Researcher: The binder covers the N-terminal tail and first helix of the bacterial acyl-CoA thioesterase YigI, plus the edges of a nearby strand and a later helix.

The target sequence is: MQPMTKDELIATITQYFNEHIPFNKLVGIQVVEVNKDEVTLQCKMKPELIGNTLQKILHGGVTATMLDVAGGLVALIHTIDRITDADPKEIQRKLRKIGTIDMRVDYLRGGRGEVFTAKAEVIRHGQKIAVTRMHLVNDRNQDIAVGTATYIVG

The starting nanobody is: EVQLLESGGGEVQPGGSLRLSCAASGFTFDGSPMSWYRQAPGKQREWVSYIITGGGRLYAESVKGRFTISRDNAKNTLYLQMSSLRAEDTAVYYCAKVTGVLAAILYGQVHLVWGQGTLVTVKP

Predicted complex (target, then binder):
Amino acid sequence: MQPMTKDELIATITQYFNEHIPFNKLVGIQVVEVNKDEVTLQCKMKPELIGNTLQKILHGGVTATMLDVAGGLVALIHTIDRITDADPKEIQRKLRKIGTIDMRVDYLRGGRGEVFTAKAEVIRHGQKIAVTRMHLVNDRNQDIAVGTATYIVG
Amino acid sequence: EVQLLESGGGEVQPGGSLRLSCAASGFTFDGSPMSWYRQAPGKQREWVSYIITGGGRLYAESVKGRFTISRDNAKNTLYLQMSSLRAEDTAVYYCAKVTGVLAAILYGQVHLVWGQGTLVTVKP
């Protein structure tokens, strides 16, 4: 068996986020697009995601989850893209270290819609810390929330 | 038994287009991530594109914007639409079923089941 390239690793991690993280499966998160600069996720509305039952809008925690998953994934992919050698042990060590330090979410509208799309990008990638910016929109392209998050990457 | 049969290869002029197909059987196709690889004469096999089970697509930098991976789960068929073809795209193209995603992460090695390949030749 040959070692994975960076691109193969990014693809494998993308599949992992999509199919092998139980909470992402519970929410129904689907990774739609990944590149070094941006991650796009989608989630279809379902009754289990409703927070305000009188208004039947997306739970604010689901909104935050969408932003955090997108931000975490883009930070991780950006970290992998910056690695200069293909040493699998070094890559795995960095993967084990990645984690959310903080996230701020500004809730702009009630989460109404059938499909919610989160996009995330890296604002700053230091040696140990990455900062990301995230947006959540509904299927009418209305802004539901924006966020900024900080991740351990080193 | 997993069976992958590529087709659609051939000769094309630079700037031309081809559509490769991969007929799949022997596994749950819509539950599996799939990929395309290629091997140019005298070179190592290289990754071209990946489609995850949810439909998300990834591309090698060398083909981004020119190639499109897709799948038809009803027909158990994987596709690679190639456009703006160049001489360096000349290779045998392989359809691959991706297996063992967690093991691949833990061990840093690709676990794939391969098809037989289809030759694409872009004339000089």

How would you classify G108P+L112I?

Modeller: Every structure and outcome here is computed, not measured. This variant is predicted to reduce affinity sharply. In CDR3, G108 makes a backbone-to-backbone hydrogen bond with target M4, while L112 has no lasting contact. Proline restricts the backbone and cannot donate that kind of bond, a plausible cause, but the variant cannot be placed reliably.

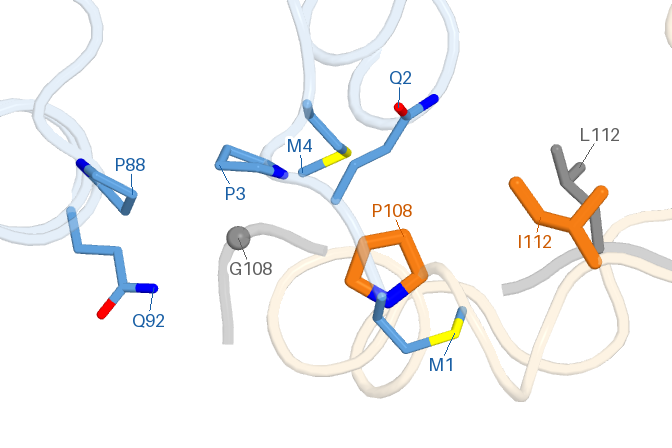
G108P+L112I is overlaid on the earlier pose near target M1 to M4 and Q92, with old side chains gray, new ones orange and target residues blue. The close-ups each come from a single predicted structure, whose polar contacts are dashed; some don't hold up in repeat predictions, and the text doesn't count them.

Researcher: Would T53V+G54N strengthen the grip?

Modeller: No, the predicted grip weakens. In CDR2, T53 hydrogen-bonds to target Q15 and E19, while G54 grazes the surface. Valine lacks threonine's hydroxyl, which may matter, though the new pose is uncertain and either swap could be responsible.

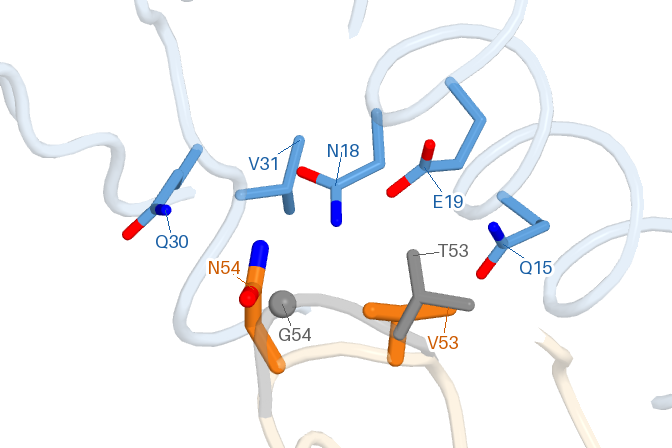
T53V+G54N is shown with target Q15, N18, E19 and Q30.

Researcher: Is P33S+L112V an improvement?

Modeller: No, a predicted regression. P33 in CDR1 rests against target Q15, and L112 has no regular partner. Serine may give up useful packing, but there is no dependable pose to confirm it.

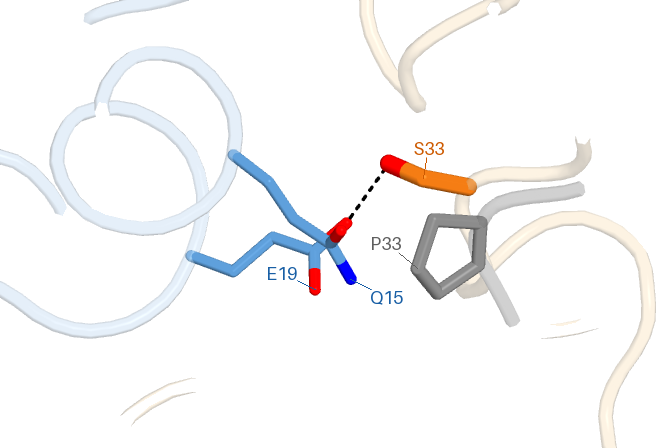
P33S is shown with target Q15 and E19.

Researcher: Where does Y50F+I52L fall: stronger, weaker or unchanged?

Modeller: Weaker, by prediction. In CDR2, Y50 lies against target A11, and I52 against target T14, Q15, N18 and V31. The swaps remove a hydroxyl and move a branch point, but the variant's placement is too uncertain to explain the loss.

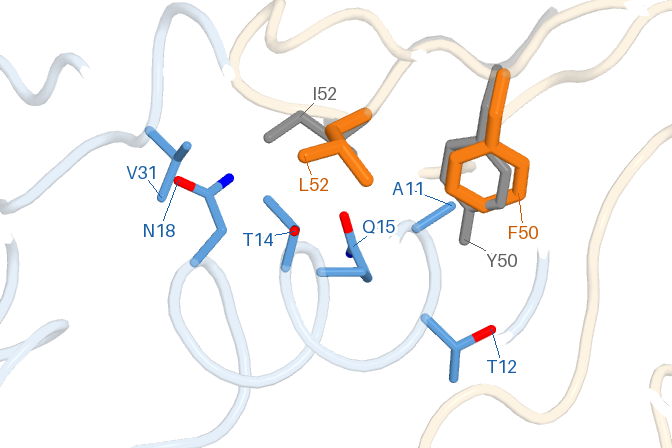
Y50F+I52L is shown with target A11, T14, Q15, N18 and V31.

Researcher: Does I52V+L106T push affinity up or down?

Modeller: Neither, the predictions suggest. The smaller V52 keeps target T14 and Q15 but loses N18 and V31. In CDR3, L106's backbone hydrogen bond to target Q92 fades to a glancing touch. Those contacts seem dispensable, and the starting design remains the baseline.

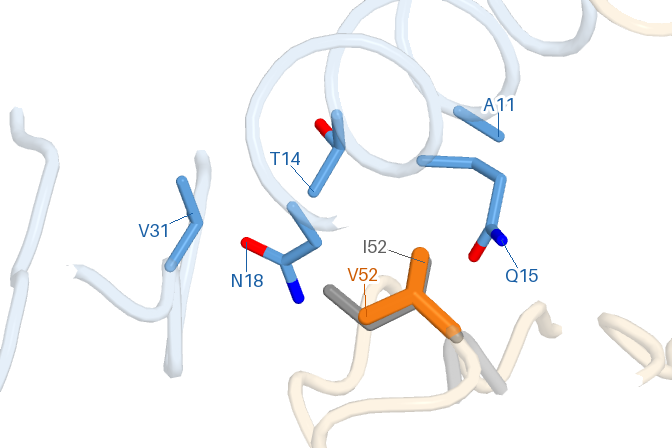
I52V is shown with target T14, Q15, N18 and V31.

Researcher: What's the verdict on I105L?

Modeller: Favorable, with stronger predicted binding. This CDR3 residue keeps target T12 and Y16 and adds I13. Leucine branches farther from the backbone, which probably suits this hydrophobic patch on the helix. The variant becomes the baseline.

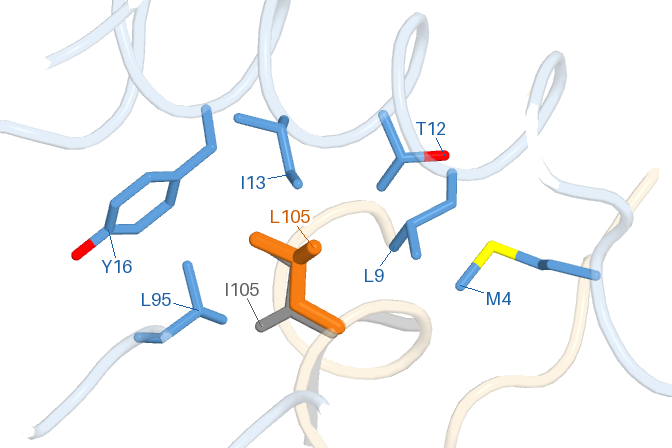
I105L is shown with target T12, I13 and Y16.

Researcher: How would you classify L58F+V110P?

Modeller: Affinity-enhancing, as modelled, and both swaps carry forward. F58 in CDR2 covers target I10, A11, T14 and V34, as leucine does. In CDR3, the baseline's V110 touches target E8, whereas P110 lies against M1 and M4, perhaps bracing the loop against these methionines. Binder Q109 gains a hydrogen bond to the target's M1 backbone, although binder I52 loses some packing and binder E61 approaches the like-charged target D7. This variant alone cannot divide the credit.

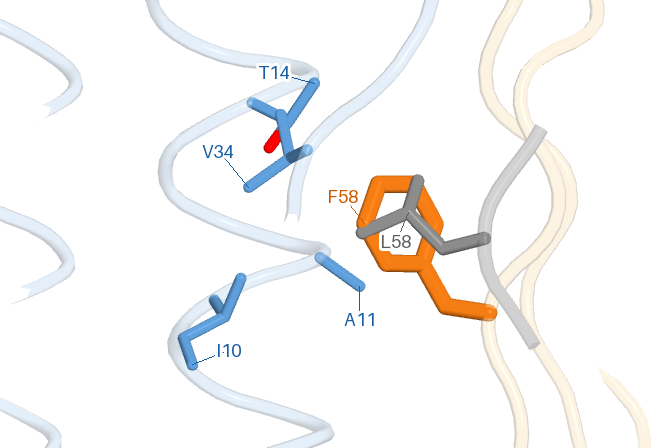
L58F is shown with target I10, A11, T14 and V34.

Researcher: Would G54D tighten the hold?

Modeller: No, predicted binding stays roughly level. Aspartate gives CDR2 a hydrogen bond to target N18, but neighboring T53 stops packing against target E19. The effects may cancel, and the swap is not kept.

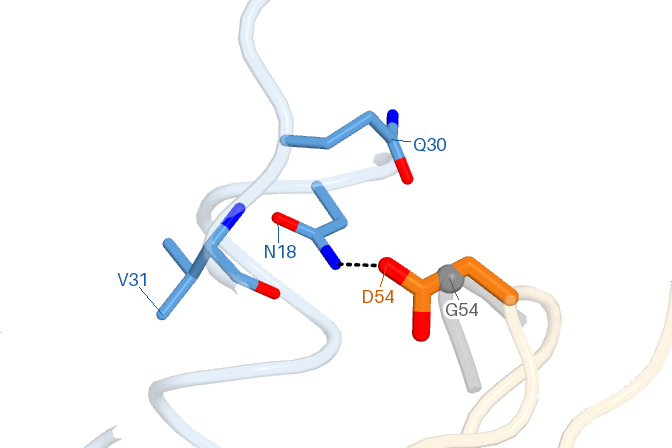
G54D is shown with target N18, Q30 and V31.

Researcher: Does P33A+Q109R improve binding?

Modeller: Yes, a predicted improvement, and the new baseline. A33 still rests on target Q15. R109 in CDR3 keeps the hydrogen bond to the target's M1 backbone but loses glutamine's packing there. These contacts do not explain the gain or single out either swap.

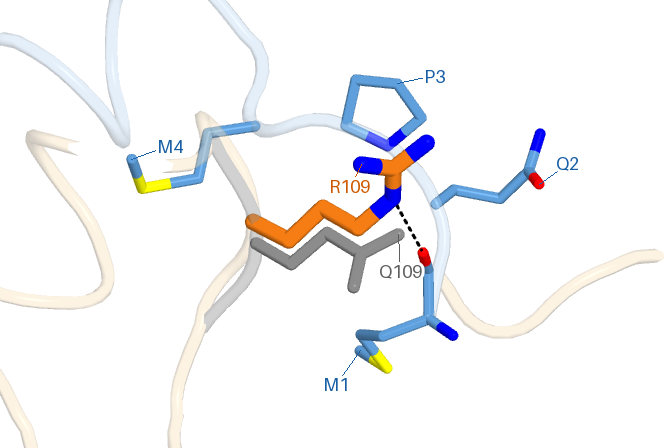
Q109R is shown with target M1 to M4.

Researcher: Is A104Q stronger, weaker or no different?

Modeller: A weaker predicted binder, so alanine stays. A104 in CDR3 touches target M4. Glutamine keeps that and adds packing and a hydrogen bond with target T12. Fitting in a larger polar group and stripping away its water may cost more than the bond repays.

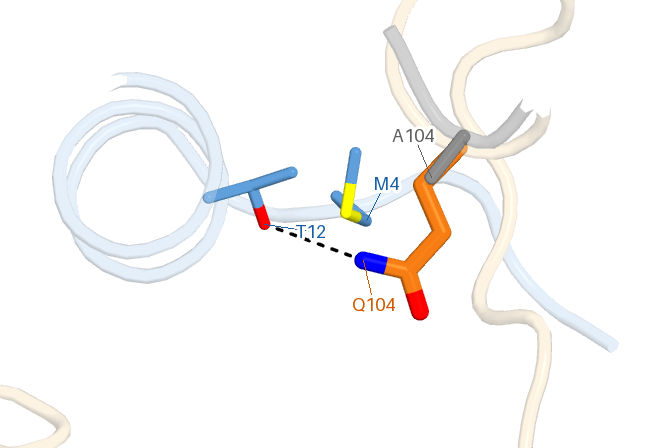
A104Q is shown with target M4 and T12.

Researcher: Which way does V101Y move affinity?

Modeller: Down, in the prediction, so valine stays. V101 in CDR3 nestles among target Q15, Y16 and H20. Tyrosine loses Y16, and binder A104 parts from target M4, suggesting that the bulky ring displaces the loop.

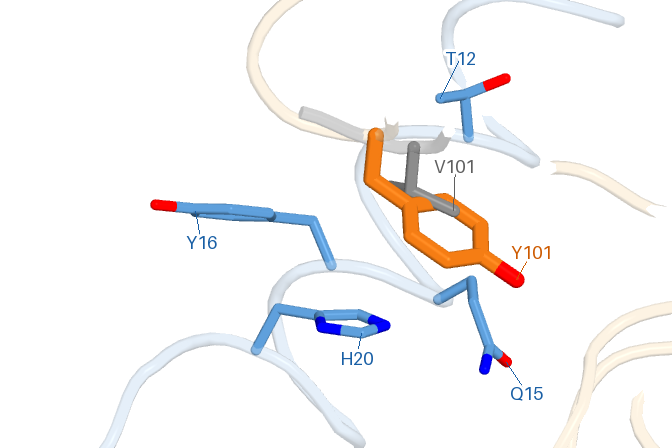
V101Y is shown with target Q15, Y16 and H20.

Researcher: And the verdict on P110V?

Modeller: Unfavorable, with far weaker predicted binding. Restoring valine keeps target M4 but releases M1. Binder G108 and R109 lose their hydrogen bonds to the tail, and framework W114 loses target M1. This isolates proline's value in the baseline, probably as a brace for CDR3.

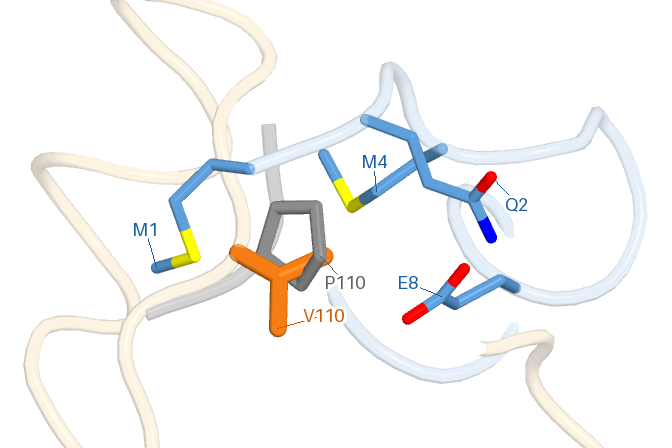
P110V is shown with target M1, M4 and E8.

Researcher: What class does P110F belong in?

Modeller: Strongly affinity-reducing, as computed, so proline stays. Phenylalanine reaches target M4, E8 and T12 but, like valine, loses M1. Extra hydrophobic surface apparently cannot replace proline's shape and rigidity.

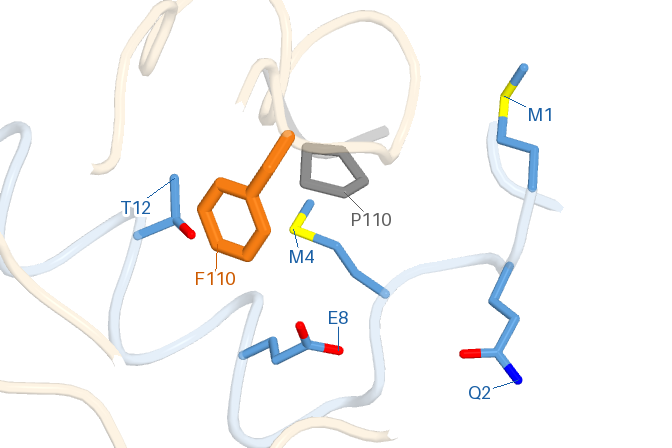
P110F is shown with target M1, M4, E8 and T12.

Researcher: Would G56L strengthen the grip?

Modeller: Yes, it is predicted to, and it joins the baseline. G56 in CDR2 has no consistent contact, whereas leucine lies along target V32, E33 and V34. It likely helps by burying nonpolar surface on that strand.

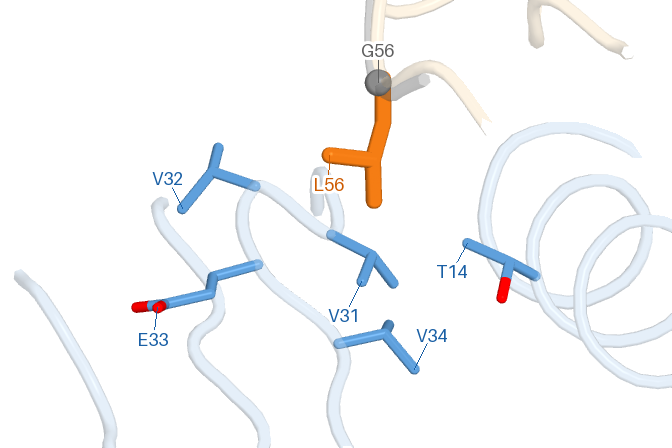
G56L is shown with target V31 to V34.

Researcher: Is A33S an improvement?

Modeller: No, modelled binding regresses. Serine trades packing on target Q15 for hydrogen bonds to Q15 and E19. Binder Y50 also switches from packing to bonding with Q15, while binder T53 loses its bonds to Q15 and gains a backbone bond to E19. The added hydroxyl seems to disturb an already favorable network.

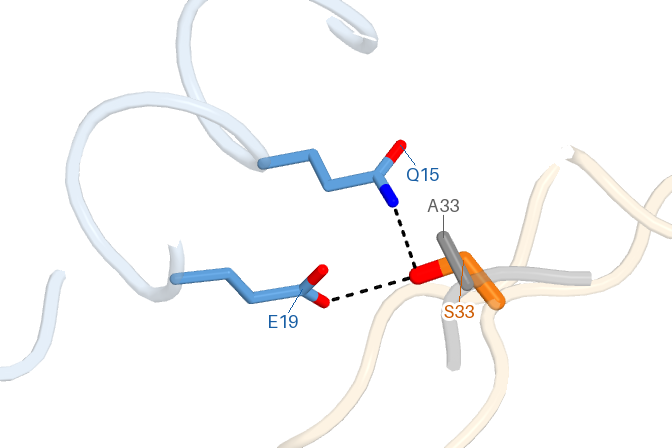
A33S is shown with target Q15 and E19.

Researcher: Which design comes out best?

Modeller: The one carrying P33A+G56L+L58F+I105L+Q109R+V110P, which has a confidently modelled interface and is predicted to bind far better than the start.

Its sequence is: EVQLLESGGGEVQPGGSLRLSCAASGFTFDGSAMSWYRQAPGKQREWVSYIITGGLRFYAESVKGRFTISRDNAKNTLYLQMSSLRAEDTAVYYCAKVTGVLAALLYGRPHLVWGQGTLVTVKP

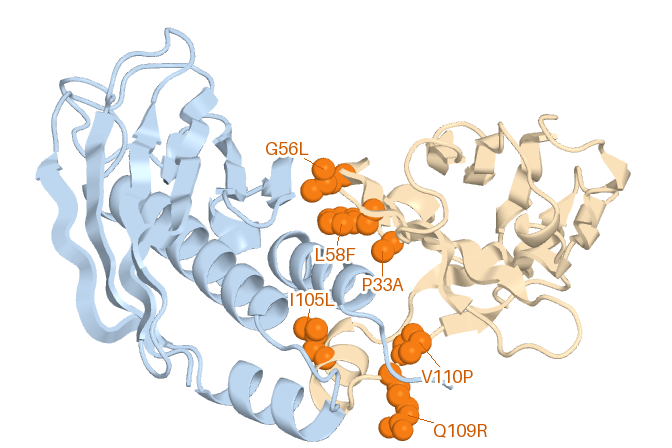
The whole complex shows the target in pale blue, the binder in pale orange and the changed side chains as orange spheres.

Researcher: What does this target want from a binder?

Modeller: The predictions favor well-fitted nonpolar side chains around a preserved polar core. Along the target's helix, that means leucine at binder position 105, compact residues at 101 and 104, a small nonpolar one at 33, and T53 bonding to target Q15 and E19. The strand favors leucine at binder position 56. The tail favors proline at binder position 110, with G108 pairing to the target backbone. Binder F58, A33 and R109 fit, but their individual benefits are unproven.

The predictions argue against replacing the binder's P110, enlarging 101 or 104, placing serine at 33 and, less certainly, placing proline at 108. An added hydrogen bond is not enough here, since G54D, A104Q and A33S all form new ones without improving predicted binding.